Redesigning a minibinder against a DUF4240 domain-containing protein

A surface that mixes acidic and aromatic side chains poses a double problem. Its carboxylates are costly to remove from water unless they find polar or positive partners, while its rings need close packing. The target here, a DUF4240 domain-containing protein from Actinomycetes, presents such a surface to a helical minibinder of 93 residues.

The target sequence, which may be one domain of the protein: MTTDELGGPRLPTGEEEDRLWSLLAQAWSKAGDSREAFVKVLTELCEGMSSEELTDLDRVVERKLYDVDRADIHAVTDGSDDGFLYARGLIVASGREKYYAVLADPNAATPDDELEEMCYFFAHLHHEKYGSWPETGSGISRESCSNPEGWRSA

The starting binder: MTEEEAVEIVYREFRRYLGKDSPEIERLFRKMLSDLLRAKNLSEDQLSTAYRSFLRQLDPETREATKEEFKKHGAFDSLYELLQEMKEELRAQ

Predicted structure:
Amino acid sequence: MTTDELGGPRLPTGEEEDRLWSLLAQAWSKAGDSREAFVKVLTELCEGMSSEELTDLDRVVERKLYDVDRADIHAVTDGSDDGFLYARGLIVASGREKYYAVLADPNAATPDDELEEMCYFFAHLHHEKYGSWPETGSGISRESCSNPEGWRSA
Amino acid sequence: MTEEEAVEIVYREFRRYLGKDSPEIERLFRKMLSDLLRAKNLSEDQLSTAYRSFLRQLDPETREATKEEFKKHGAFDSLYELLQEMKEELRAQ
């Protein structure tokens, strides 16, 4: 057991990350190129999920948004804090290959494009189904400019 | 102190930062506060999540006015602190 019980923030595992990417790929496969359909399908795929399953997914999304909260990515995507949050939502929703491409090279990000619904998707669904917000244990915020490492040279 | 009393204390302090004075916006904000006070724990990210859910329910003009007021007065940080205080008092009951 190497989790938050040992005095550190709870980090997503590789297995939890793989579950997110697989789920998003399934949702896109069924939705085609429609973002509205993607959000609907993702909701349907999560219908039977437990509080723990939704919390694990939210922990991954939290971290993925945090890891691309960087000045150099911001410079490509959008000038506003809110727009940048929503642009990062799109980067996560776009799946494993696109996400890691952007992480390695900010110019892989799509300028002026957003998917707000992804940013808090599993947290909002958890609240809708269970009446509470997920307890991820992460200790981070997905808001823009919350990751000091990403803004140190800005 | 009851949950309802805690909601009232927080609402009275923060109502001036809402971009419009209307019964519907009051209802939505009070619901957000109640849900956060019922939560076993509260993190800054959980408050951000609830706040973003609340903002999405507002018309665009009110949403922007609310965001501007919260930013101008540091209201998000103050809200977090007051909610934590209220949760501690509720747990002690």

At the outset, the binder meets the target mainly through helix 3. Its Asp45, Ser48, Thr49 and Arg52 reach target residues that include Asp82, Tyr120, Trp133, Arg142 and Glu143. All structures and binding outcomes here are computed predictions, not measurements. Each mutant is made from the current lead, the best binder so far, and compared with it.

1. D35N/R52E is predicted to bind far worse than the starting design, which remains the current lead. Binder Asp35, on helix 2, only grazes target His127, whereas Arg52, on helix 3, forms salt bridges with target Asp82 and Glu143 and lies against Tyr120. The mutant has no reliable modelled placement. Setting a glutamate between carboxylates is the likely fault, although the two mutations are not separated.

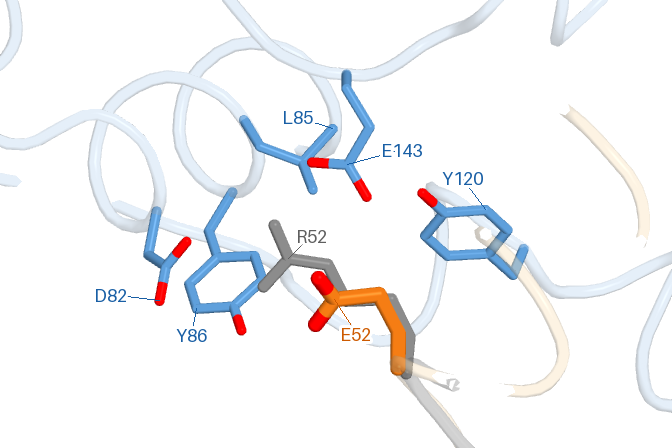
R52E, laid onto the earlier design's pose, with the old side chain gray, the new one orange, and target residues including Asp82, Tyr120 and Glu143 blue. Here and below, any dashes link polar atoms that lie close in one sampled model; some don't hold up in repeat predictions, and the text doesn't count them.

2. R52H scores below the current lead. Histidine still rests on target Tyr120 and hydrogen-bonds to Glu143, but the salt bridges of Arg52 are gone. A shorter, mostly neutral side chain appears to serve this acidic patch less well, even though binder Arg63 gains a salt bridge to target Glu116.

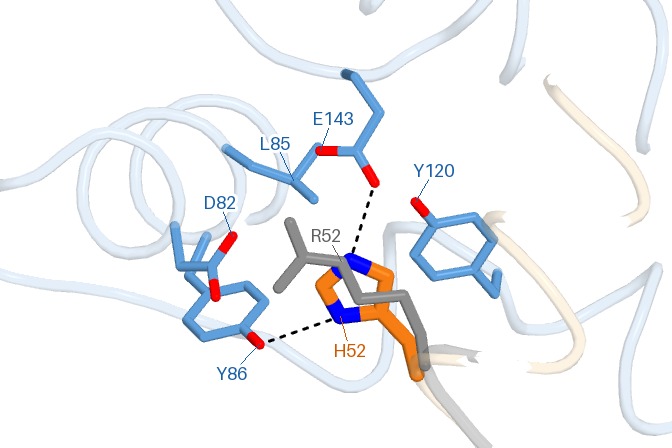
R52H beside target Asp82, Leu85, Tyr86, Tyr120 and Glu143.

3. With T49A/R52Y, predicted binding is much weaker. In the current lead, Thr49 on helix 3 lies against target Tyr120 and Trp133, and its backbone hydrogen-bonds to His124. Alanine offers less packing surface, and tyrosine lacks the charge of binder Arg52. Either loss could matter, but the mutant's position is too uncertain to show new contacts.

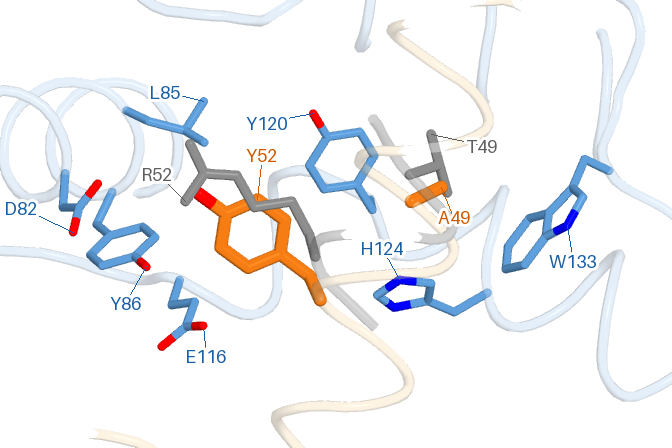
T49A/R52Y among target residues including Asp82, Tyr120, His124 and Trp133.

4. M32Y is predicted to bind better and becomes the current lead. Met32, on binder helix 2, has no consistent contact with the target, but tyrosine reaches target His127 and Trp133. A broad, rigid ring probably fits these aromatic neighbors better than a flexible methionine does. The gain comes despite the loss of the backbone hydrogen bond from binder Thr49 to target His124.

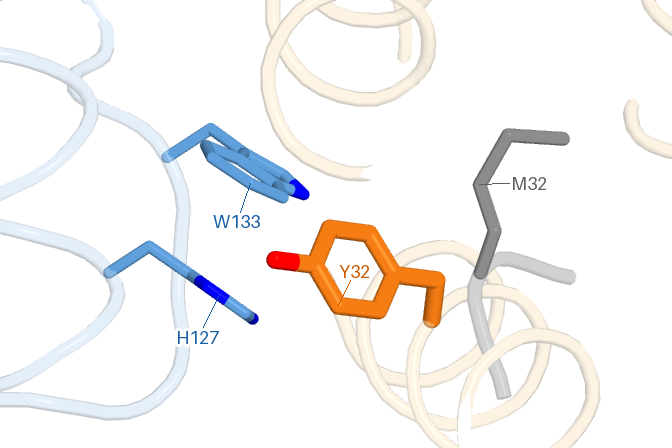
M32Y with target His127 and Trp133.

5. Y32F/D35L scores far below the current lead. Phenylalanine lacks only the tyrosine hydroxyl, yet it does not hold the packing against target His127 and Trp133. Binder Asp35 now hydrogen-bonds to that histidine in the current lead, whereas leucine merely brushes the rings. This patch may need polar groups as well as hydrophobic surface, though the damage cannot be assigned to either mutation alone.

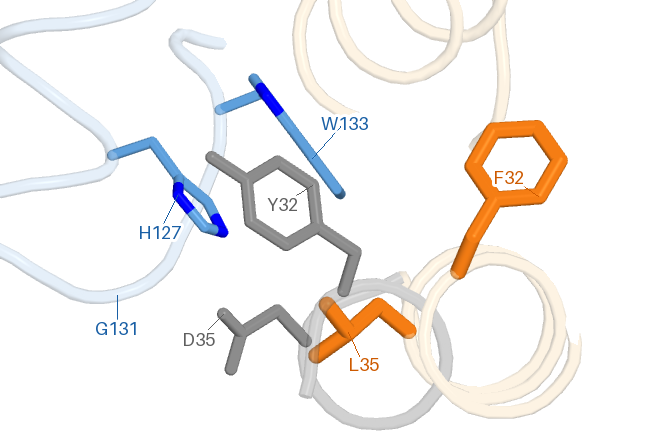
Y32F/D35L near target His127, Gly131 and Trp133.

6. L36A is predicted to be damaging. Leu36, on binder helix 2, rests against target Trp133, which alanine is apparently too short to reach. Binder Ser53 and Arg56 also lose their packing against target His124, suggesting that the leucine helps to seat the neighboring helix.

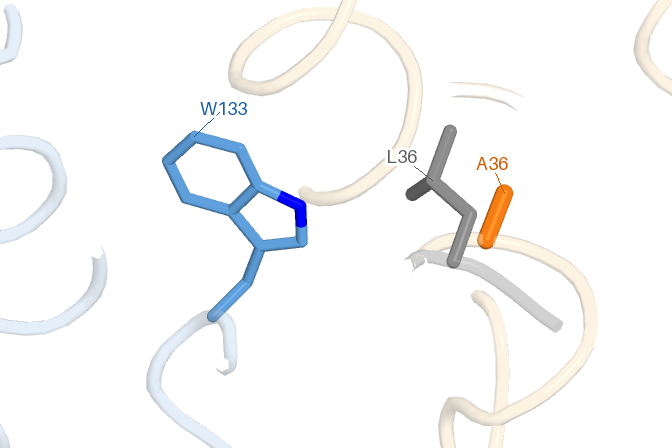
L36A beside target Trp133.

7. Q46M/M86L scores above the current lead, and both mutations are carried forward. On helix 3, Gln46 hydrogen-bonds to the backbone of target Pro134; methionine instead lies against target Trp133 and Glu135. The backbone of binder Lys40 also gains a hydrogen bond to that glutamate. Position 86, on helix 5, makes no lasting target contact with either side chain. Nonpolar packing at position 46 is thus the more plausible cause, but it is never tested alone.

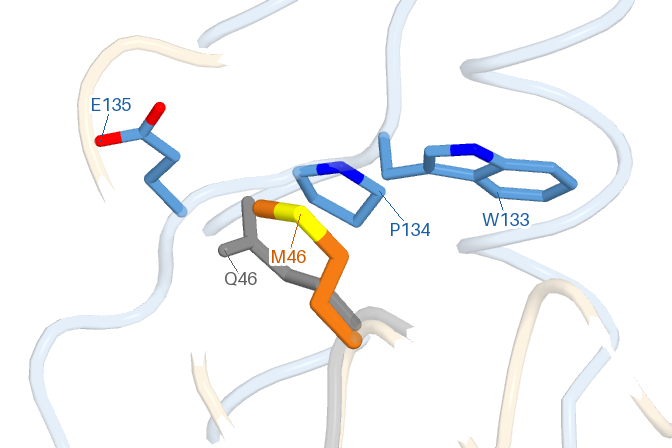
Q46M with target Trp133, Pro134 and Glu135.

8. Predicted binding is stronger with D35S, which becomes the current lead. Aspartate hydrogen-bonds to target His127; serine keeps that partner and bonds to Trp133 as well. Along helix 2, binder Lys31 now meets target His127 and forms a salt bridge with Glu128, while binder Arg38 bonds to the backbone of target Gly131. A small, neutral hydroxyl side chain may let the helix settle closer. Some contacts are given up, including that of binder Met46 with target Glu135 and the hydrogen bond from binder Ser48 to target Tyr120.

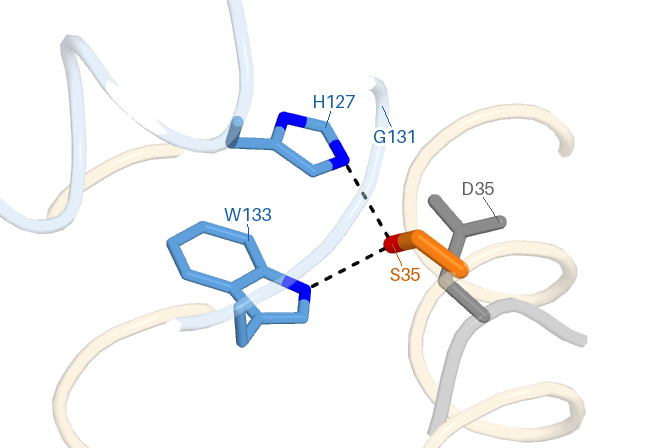
D35S near target His127, Gly131 and Trp133.

9. K40Y/K67Y is far less likely to bind, by the model, and yields no dependable complex. Binder Lys40, in the loop after helix 2, bonds to target Glu135 through its backbone, which tyrosine could also do. Lys67, on helix 4, uses its side chain in a salt bridge to target Asp82, which tyrosine cannot replace. That loss is a reasonable suspect, as is the combined removal of positive charge near an acidic surface.

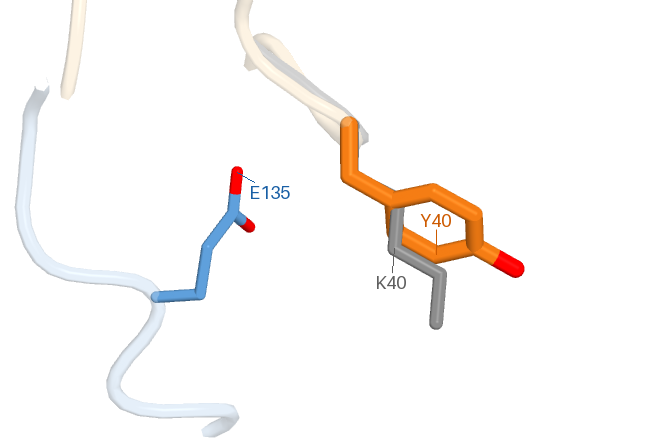
K40Y, laid onto the earlier design's pose, beside target Glu135.

10. S35M is predicted to be severely damaging. The serine's hydrogen bonds to target His127 and Trp133 disappear, and the binder docks differently, with methionine against target Cys145 and Trp151. The original arrangement probably cannot accommodate a long, nonpolar side chain here, which also agrees with the leucine result in mutant 5.

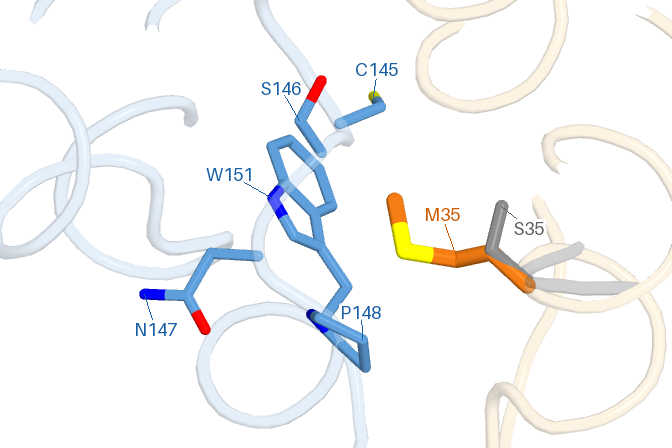
S35M, with the old binder laid onto the new pose, among target residues including Cys145, Pro148 and Trp151.

11. R52V is predicted to bind worse. In the current lead, Arg52 pairs with target Asp82 and Glu143, lies against Leu85 and Tyr120, and hydrogen-bonds to Tyr86. Valine retains only the contact with target Tyr120. As with histidine, covering this ring seems a poor substitute for arginine's combination of a long stem and a charged tip.

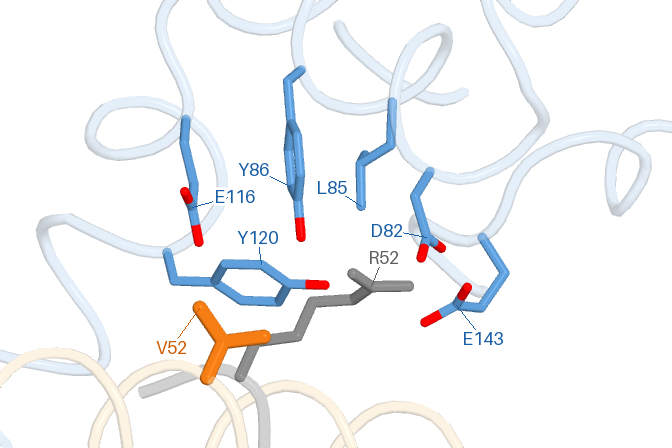
R52V among target residues including Asp82, Tyr86, Tyr120 and Glu143.

12. S48T scores far below the current lead. Ser48, on binder helix 3, both touches target Glu143 and hydrogen-bonds to it. Threonine stays in contact but loses the bond, and binder Asp45 loses its own hydrogen bond to target Ser141. The added methyl group may turn the hydroxyl away or displace the helix: a chemically conservative mutation need not preserve geometry.

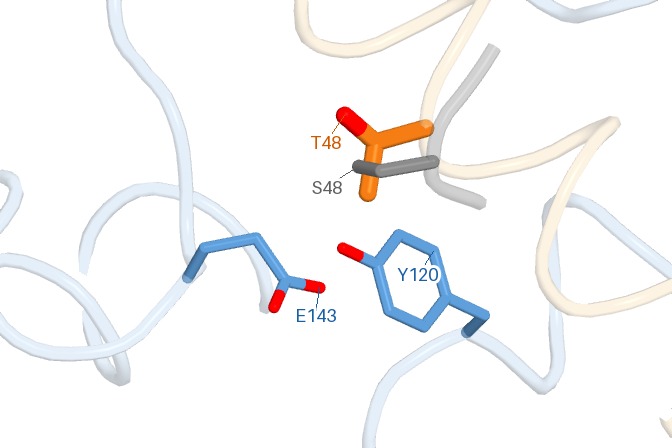
S48T with target Tyr120 and Glu143.

13. For L36M/K40Y, predicted binding is weaker. Methionine lies against target Trp133 as leucine does, and tyrosine preserves the loop's backbone hydrogen bond to target Glu135. The contacts do not explain the decline. Greater flexibility at binder position 36 or lost charge at position 40 might contribute.

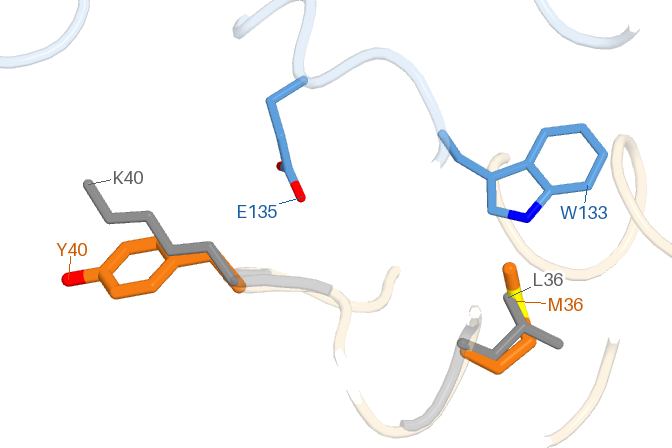
L36M/K40Y beside target Trp133 and Glu135.

14. Y32T/L36W is predicted to bind much worse. Binder Tyr32 and Leu36 both rest on target Trp133, but neither replacement keeps a stable target contact. Binder Lys31 and Ser35 also let go of target His127. Threonine may be too short and tryptophan too bulky, so that moving the aromatic ring one turn along helix 2 spoils the fit.

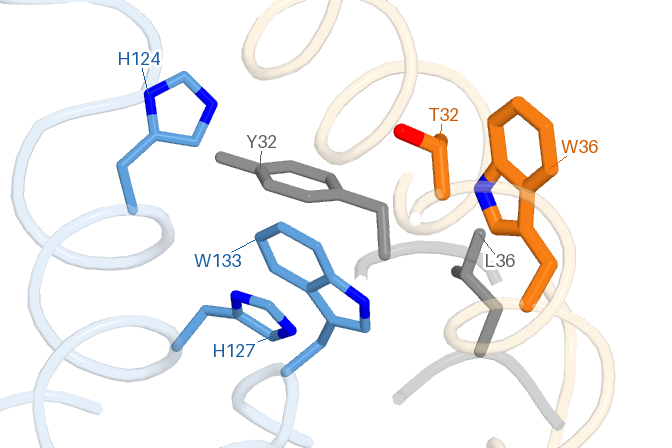
Y32T/L36W near target His124, His127 and Trp133.

15. K40N/R52N is less likely to bind, by the model. Binder Asn40 keeps the backbone bond to target Glu135 and adds packing against it. Binder Asn52 touches and hydrogen-bonds to target Tyr120, but cannot reproduce the salt bridges to Asp82 and Glu143. The single mutations at position 52 suggest that losing arginine is enough to account for the result, without ruling out an effect of K40N.

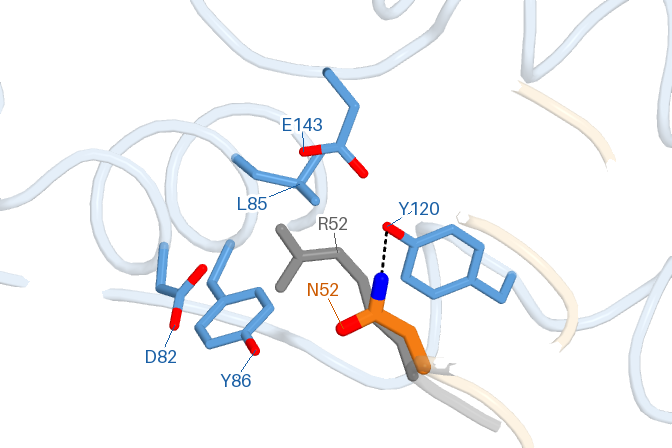
R52N with target Asp82, Leu85, Tyr86, Tyr120 and Glu143.

16. Y32L scores below the current lead. Leucine fails to maintain the tyrosine's contacts with target His127 and Trp133, and binder Lys31 and Ser35 lose their hold on that histidine too. Since methionine also makes no steady contact from here, hydrophobicity alone seems insufficient. The reach and shape of tyrosine probably support this whole stretch of helix 2.

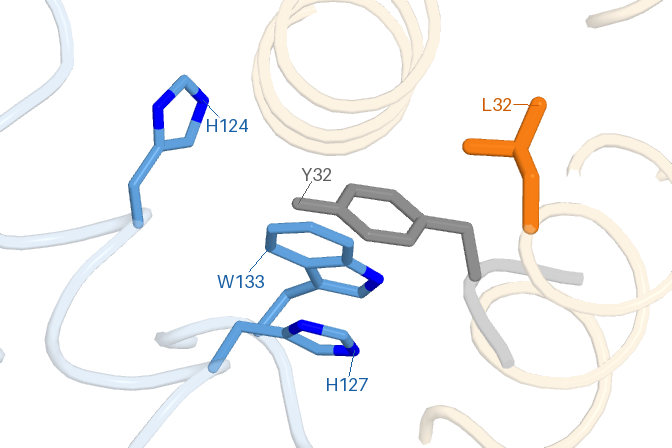
Y32L beside target His124, His127 and Trp133.

17. A39H is predicted to be strongly damaging. Ala39, in the binder loop, scarcely reaches target Glu135. Histidine presses against target Ser132, Trp133 and Glu135, hydrogen-bonding to the glutamate and to the tryptophan's backbone. However, binder Leu36 leaves target Trp133, and binder Arg38 and Lys40 lose their bonds to target Gly131 and Glu135, respectively. The larger residue appears to make its contacts at the expense of its neighbors.

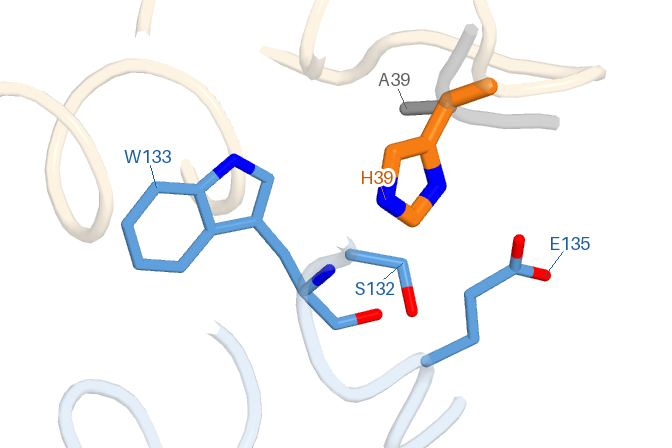
A39H with target Ser132, Trp133 and Glu135.

The best design overall is mutant 8, which carries M32Y/D35S/Q46M/M86L and is predicted to bind far better than the starting binder, with a confidently modelled interface.

Its sequence: MTEEEAVEIVYREFRRYLGKDSPEIERLFRKYLSSLLRAKNLSEDMLSTAYRSFLRQLDPETREATKEEFKKHGAFDSLYELLQELKEELRAQ

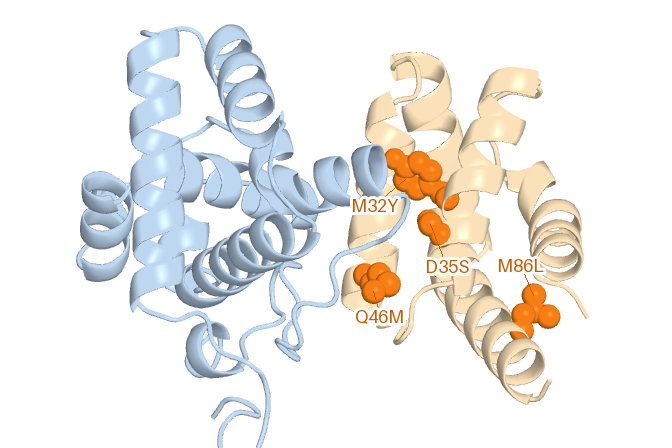
The final complex, with the target pale blue, the binder pale orange and the side chains of M32Y/D35S/Q46M/M86L as orange spheres.

The predictions favor a binder that answers the target's acidic residues with well-placed positive charge. Binder Arg52 is central, pairing with target Asp82 and Glu143 while lying against Leu85 and Tyr120. Around it, binder Lys67 meets target Asp82, and binder Arg56 meets target Glu116 and Glu117. On helix 3, Ser48 supplies an unbranched hydrogen-bond donor for target Glu143, and binder Asp45, never varied here, pairs with target Arg142.

At target His127 and Trp133, the favored binder residues are tyrosine at 32, a small polar serine at 35 and leucine at 36. Methionine at 46 adds packing, though its predicted benefit is seen only together with M86L. Binder Lys31, Arg38 and the backbone of the following loop make polar contacts around this patch. The predictions argue against replacing Arg52 or Tyr32, shortening Leu36, branching position 48, or putting bulky side chains at 35 or 39, even when they bring new contacts of their own.